Reshaping a nanobody against TusA

A lone tryptophan lies on a strand near the C terminus of the target, the sulfur carrier protein TusA from Gilliamella. The structures and outcomes described here are a structural model's predictions, plausible but never measured.

Target sequence: MKADKELNTTGLRCPEPIMMVRKTMRELAVGQVLLVIADDLATTRDIPSFCRHMDHELLSSQIECPPFYYWIKKMH

Starting nanobody: QVQLQESGGGLVQAGGSLRLSCAASGTDDGFNVMGWYRQAPGKEREFVATITRRGEPIYADSVKGRFTISRDNAKNTVYLQMNSLKPEDTAVYYCAVVESYGYTTMYWGQGTQVTVSS

A model of the two together, with the target as the first chain:
């Protein structure tokens, strides 16, 4: 997957990474893909939860080892 | 099948430099993320540097300013230029890649030894 925007949240802890994801997603157009990069373990729970609640699609993730990568498609 | 070929490791004196290379093959679409991790004896594998397809690098704090990651998308090759090496950089360095097409699979190289003597 190719990302339209990349967001680096490494070094940040809950709640900062998810707050930045929320803000950045508002700035995207529908159909655009955000790559989120994180090293806070809380993001492995928070980002999938955010995608479910906001009806965005979590296209793919890599959470085997830090840094973690999340590809999120803006659906509306 | 994805295959990784690492090179460039070796023995170097503190303050010296090394350049690691990792050529990746086995996919038509290339890789979203390529990078380097390292593992010192008795320690867990730790992040060193990664670089996205767009060329955005991320560095561990311990190497920032000394190491430079780059990639050649046409060759599916990632490089790590390691300058101002310290004994603390001694480790096995692993190449790692993430495929572009729809999958979350992370592929790992077999590792290359970097030893920094004082």
């Amino acid at each position: 997957m190719k990302a339209d925007k990349e967001l680096n949240t490494t070094g940040l802890r809950c709640p900062e990474p998810i707050m930045m994801v929320r803000k950045t997603m508002r700035e995207l157009a529908v159909g655009q893909v955000l790559l989120v990069i994180a090293d806070d373990l809380a993001t492995t729970r928070d980002i999938p939860s955010f995608c479910r609640h906001m009806d965005h699609e979590l296209l793919s993730s890599q959470i085997e080892c830090p840094p973690f990568y999340y590809w999120i498609k803006k659906m509306h | 099948q994805v295959q990784l070929q690492e090179s460039g490791g070796g023995l170097v004196q503190a303050g010296g430099s090394l350049r690691l290379s990792c050529a990746a093959s086995g996919t038509d679409d290339g890789f979203n993320v390529m990078g380097w991790y390292r593992q010192a004896p008795g320690k867990e594998r730790e992040f060193v540097a990664t670089i996205t397809r767009r060329g955005e690098p991320i560095y561990a704090d311990s190497v920032k300013g000394r190491f430079t990651i780059s990639r050649d998308n046409a060759k599916n090759t990632v490089y790590l230029q390691m300058n101002s090496l310290k004994p603390e950089d001694t480790a096995v360095y692993y190449c790692a890649v993430v495929e572009s097409y729809g999958y979350t699979t992370m592929y790992w190289g077999q590792g290359t030894q970097v030893t920094v003597s004082s």

Numbering is sequential along each chain, and residues belong to the nanobody unless assigned to TusA. Each round made its swaps in the incumbent, the best design so far, and was compared with it.

Round 1 tried T52->N/S100->L, in CDR2 and CDR3. The starting design had no reliable pose, so neither old residue had known partners. The variant's predicted interaction lost strength against the incumbent. It also lacked a dependable pose, leaving no contacts to explain why.

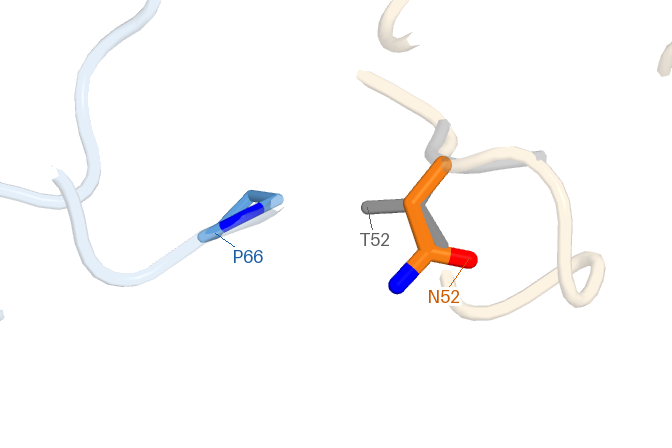
T52->N near TusA's P66, with the old binder laid onto the new pose; close-ups show old side chains gray, new ones orange and target residues blue. Only one of the repeated predictions is pictured each time, with dashes for its possible hydrogen bonds; a bond that most other predictions lack is treated as absent in the text.

Round 2 tried R53->Q/S100->R/Y101->W in the same loops, again with no known contacts. The combination was predicted to be unfavorable for binding. Moving a positive charge into CDR3 and enlarging an aromatic ring left the pose unresolved.

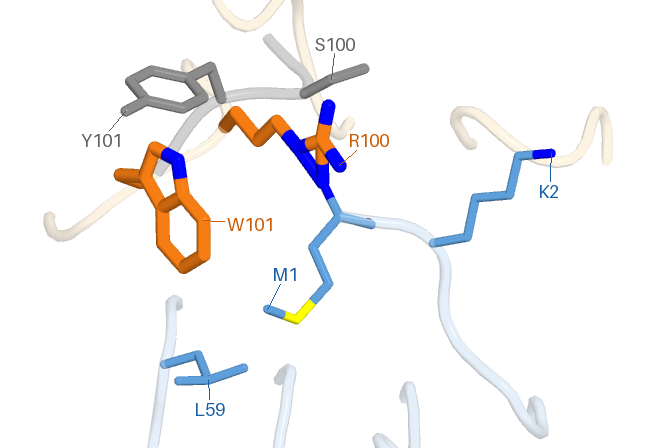
S100->R/Y101->W with TusA's M1, K2 and L59.

Round 3 tried T50->I/I58->M, at two CDR2 positions whose partners were unknown. Predicted binding trailed that of the incumbent. No trustworthy pose emerged, and the starting design stayed.

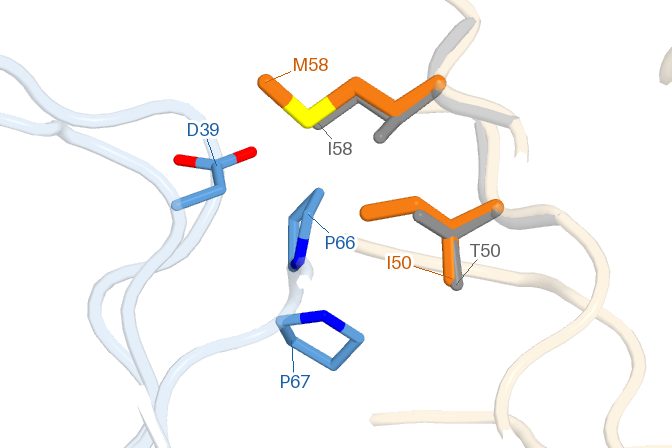
T50->I/I58->M with TusA's D39, P66 and P67, the old binder laid onto the new pose.

Round 4 tried N32->L/T104->A, replacing polar residues in CDR1 and CDR3 that had no assignable contacts. The modelled interaction gained strength, and the variant became the incumbent. Now there was a credible pose: L32 packed against TusA's M1 and W71, while the backbone of A104 hydrogen-bonded to TusA's S60. Leucine plausibly suited those hydrophobic neighbors better than asparagine, though the swaps were not tested apart.

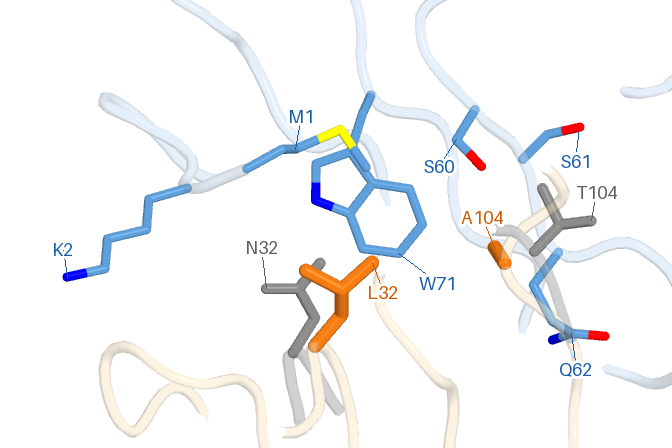
N32->L/T104->A with TusA's M1, K2, S60, S61, Q62 and W71.

Round 5 tried R53->Y/I58->Q/V98->A. R53 had rested against TusA's K2, I58 against its N8 and I37, and V98 against its Q62. The set was predicted to be strongly unfavorable. The pose became uncertain again, perhaps because a polar 58 and a smaller 98 gave up hydrophobic packing.

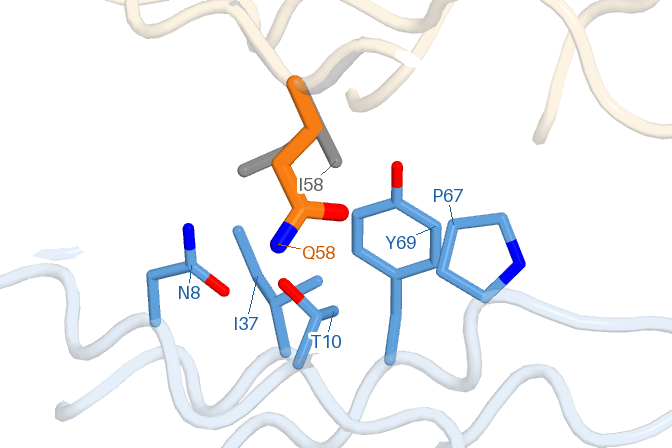
I58->Q with TusA's N8, T10, I37, P67 and Y69, the variant laid onto the earlier design's pose.

Round 6 tried R54->G/V98->I. R54 had hydrogen-bonded to the backbone of TusA's D4 and leaned on its E6, while V98 met its Q62. Computed binding surpassed that of the incumbent, and both swaps were kept. G54 only grazed TusA's E6, but I98 reached the target's Y69 and W71 as well as Q62, and the A104 backbone gained a hydrogen bond to that glutamine. Isoleucine's extra carbon may have filled space beside the rings.

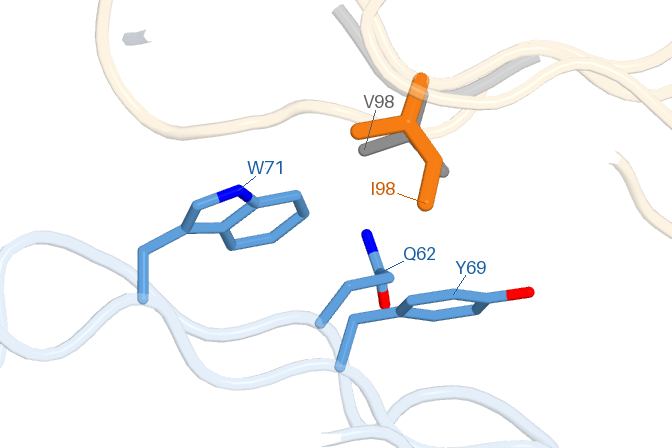
V98->I with TusA's Q62, Y69 and W71.

Round 7 tried L32->E/I98->V. L32 had touched TusA's M1 and W71, and I98 its Q62, Y69 and W71. The predicted interaction kept about the same strength, so the incumbent stayed. E32 still lay against TusA's W71, while V98 merely brushed that ring and the target's Q62. A new hydrogen bond between the backbones of S100 and TusA's M1 may have offset the thinner packing.

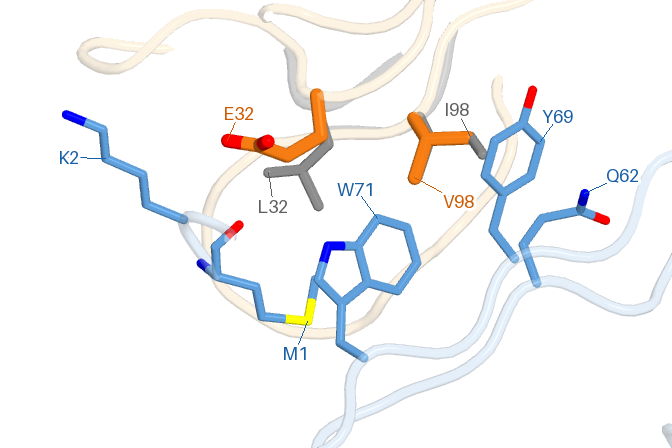
L32->E/I98->V with TusA's M1, K2, Q62, Y69 and W71.

Round 8 tried G30->E/I58->V. G30, in CDR1, had no lasting partner, and I58 sat on TusA's N8 and I37. The pair was predicted to be strongly favorable and was carried forward. E30 formed a salt bridge with TusA's K2, V58 shifted to the target's T10, and A104 picked up its S61, although some other CDR3 contacts lapsed. The new charge pair and a more compact residue at 58 could both have helped.

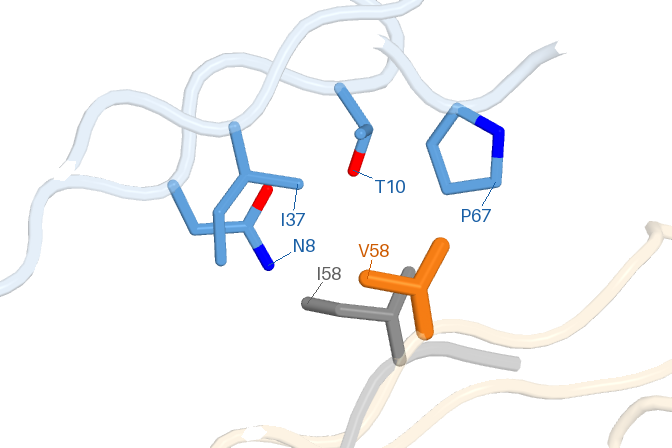
I58->V with TusA's N8, T10, I37 and P67.

Round 9 tried L32->F/S100->H. L32 had packed against TusA's M1, K2 and W71, while S100 scarcely reached its M1. Predicted binding fell far behind that of the incumbent. H100 gained packing on TusA's M1 and a hydrogen bond to its S60, but F32 and I98 both left the target's W71, and the E30 salt bridge broke. The bulkier rings probably displaced more valuable contacts than they supplied.

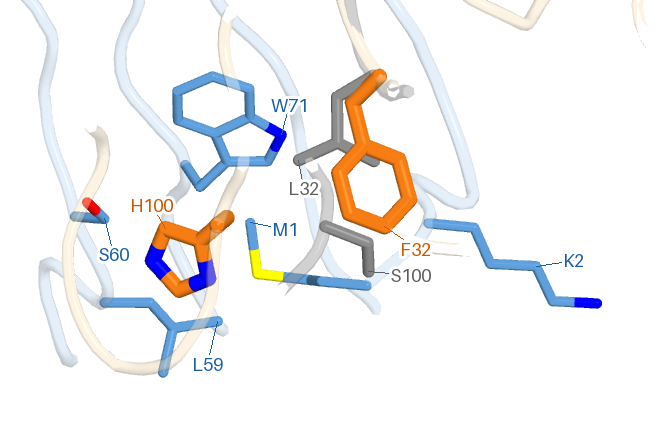
L32->F/S100->H with TusA's M1, K2, L59, S60 and W71.

Round 10 tried R53->L/E56->T/M106->L. R53 and E56 each sat near a like charge, TusA's K2 and E6 respectively. E56 also touched the target's N8 and I37, and M106, in CDR3, its Q62. The computed interaction gained strength, giving a new incumbent. L53 lightly touched TusA's K2, T56 hydrogen-bonded to its E6 while staying on I37, and L106 kept methionine's partner. Relief of charge repulsion was the likeliest reason.

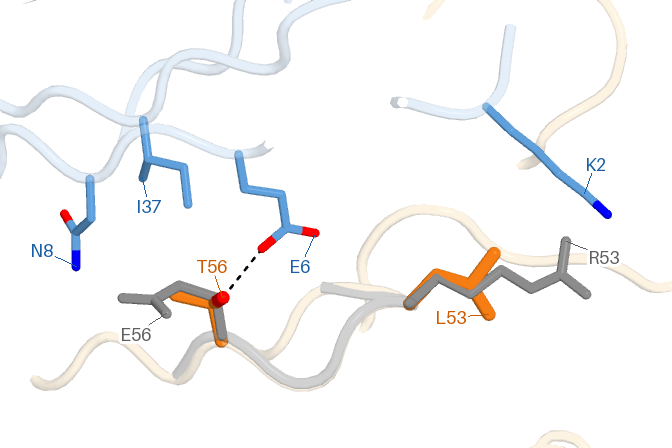
R53->L/E56->T with TusA's K2, E6, N8 and I37.

Round 11 tried L32->I/G102->L. L32 had bridged TusA's M1 and W71, and G102, in CDR3, had skimmed that methionine. The pair was predicted to be unfavorable. I32 retained only TusA's W71, L102 found no stable partner, and the backbone hydrogen bond to the target's S60 passed from A104 to Y101. Losing glycine's flexibility may have rearranged the loop.

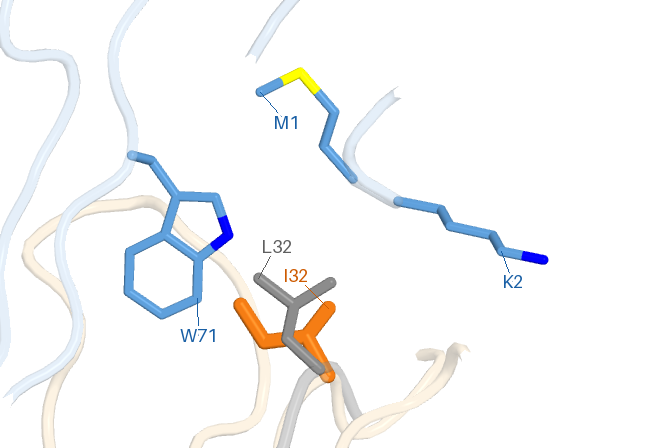
L32->I with TusA's M1, K2 and W71.

Round 12 tried V33->I/V58->Y. V33, in CDR1, had rested on TusA's Y69 and W71, and V58 on its T10 and P67. Modelled binding trailed the incumbent's by a wide margin. I33 kept the same partners, while Y58 turned to TusA's N8 and I37 and hydrogen-bonded to its E6. The tyrosine seemed to crowd its neighbors: T52 lost TusA's L35, T56 lost its I37, and framework Y37 lost a hydrogen bond to the target's P66 backbone.

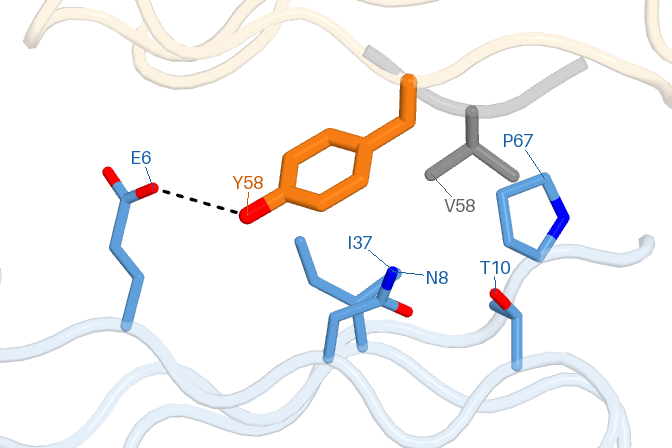
V58->Y with TusA's E6, N8, T10, I37 and P67.

Round 13 tried T50->W/Y103->W. T50 had hydrogen-bonded to TusA's Y69, while Y103, in CDR3, made glancing contact with its M1 and S60. The predicted interaction lost a great deal of strength. No reliable pose remained. Tryptophan at 50 removed the hydroxyl and was possibly too large, though W103 may have shared the blame.

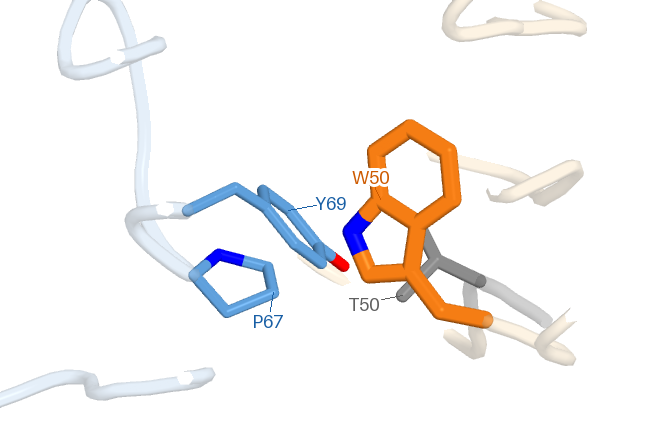
T50->W with TusA's P67 and Y69.

Round 14 tried P57->E/Y103->P. P57, in CDR2, had only brushed TusA's N8, and Y103 its M1 and S60. The pair was predicted to be favorable and joined the incumbent. Both new residues stayed marginal, but the G54 backbone gained a hydrogen bond to TusA's E6, and T56 reached its N8. The benefit was probably indirect, perhaps from freeing CDR2 or stiffening CDR3.

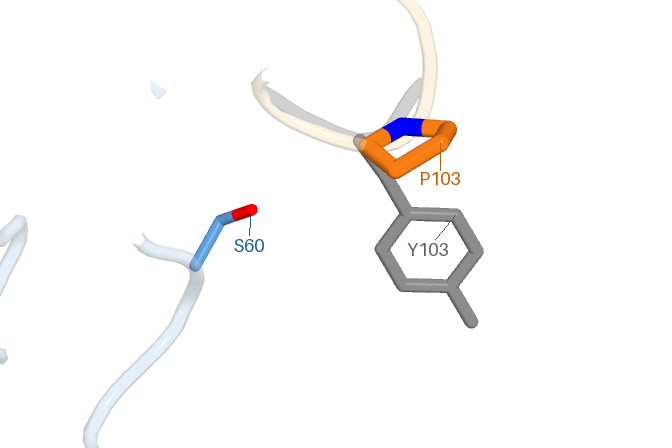
Y103->P with TusA's S60.

Round 15 tried L32->Y/T50->L/V58->F. L32 had contacted TusA's M1 and W71, T50 its Y69 through a hydrogen bond, and V58 its T10 and P67. Computed binding fell far short of the incumbent's. Y32 spread across TusA's M1, K2, A3, E6 and L35, adding hydrogen bonds, while L50 packed on the target's I37 and Y69 and F58 on its N8. Yet positions 32 and 33 both left TusA's W71, and Y37 lost its C65 and P66. Those losses, with the T50 hydrogen bond, apparently outweighed the gains.

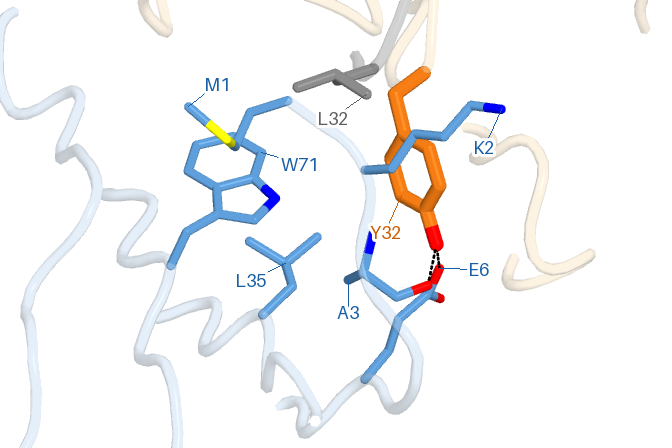
L32->Y with TusA's M1, K2, A3, E6, L35 and W71.

Round 16 tried V33->L/V58->F/A104->N. V33 had lain on TusA's Y69 and W71, and V58 on its T10 and P67. A104 had packed against the target's S61 and W71, with a backbone hydrogen bond to its S60. The modelled interaction weakened sharply. N104 hydrogen-bonded to both serines and F58 moved to TusA's I37 and Y69, but neither L33 nor N104 touched its W71. The E30 salt bridge and the Y37 and F47 contacts with TusA's P66 also vanished, suggesting that the larger side chains shifted the nanobody.

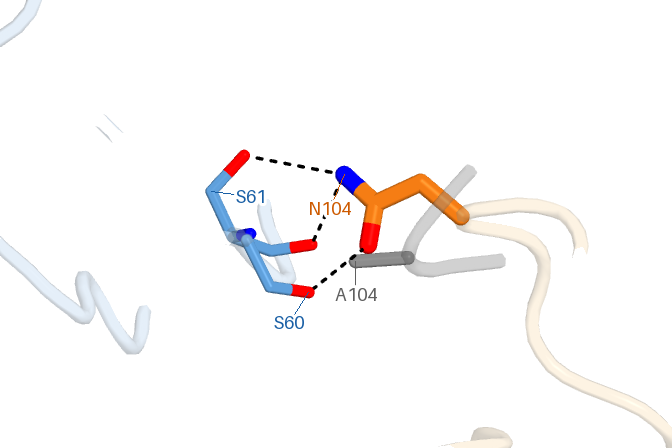
A104->N with TusA's S60 and S61, the old binder laid onto the new pose.

The best design was the round 14 variant, carrying G30->E/N32->L/R53->L/R54->G/E56->T/P57->E/I58->V/V98->I/Y103->P/T104->A/M106->L. It had a confidently modelled interface and was predicted to bind far better than the start.

Final nanobody: QVQLQESGGGLVQAGGSLRLSCAASGTDDEFLVMGWYRQAPGKEREFVATITLGGTEVYADSVKGRFTISRDNAKNTVYLQMNSLKPEDTAVYYCAVIESYGPATLYWGQGTQVTVSS

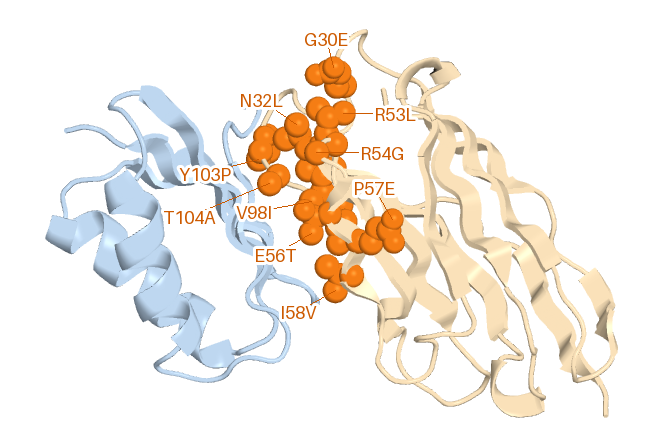
The whole final complex, with TusA pale blue, the nanobody pale orange and side chains that differ from the start as orange spheres.

The predictions favored surrounding TusA's W71 with modest aliphatic side chains: L32, V33, I98 and A104, though glutamate at 32 with valine at 98 was tolerated. They favored an acid at 30 for TusA's K2, and neutral residues at 53 and 56 beside its K2 and E6. Threonines supplied hydrogen bonds, from 50 to TusA's Y69 and from 52 and 56 to its E6. A compact valine at 58 suited the target's T10 and P67, while framework Y37, F47 and W108 held its C65 to P67 loop.

The main thing to avoid was bulk. Every variant with an aromatic residue at 32, 50 or 58 was predicted to bind far worse, although each carried other swaps too. Extra hydrogen bonds did not rescue designs that loosened their hold on TusA's W71 or its proline loop.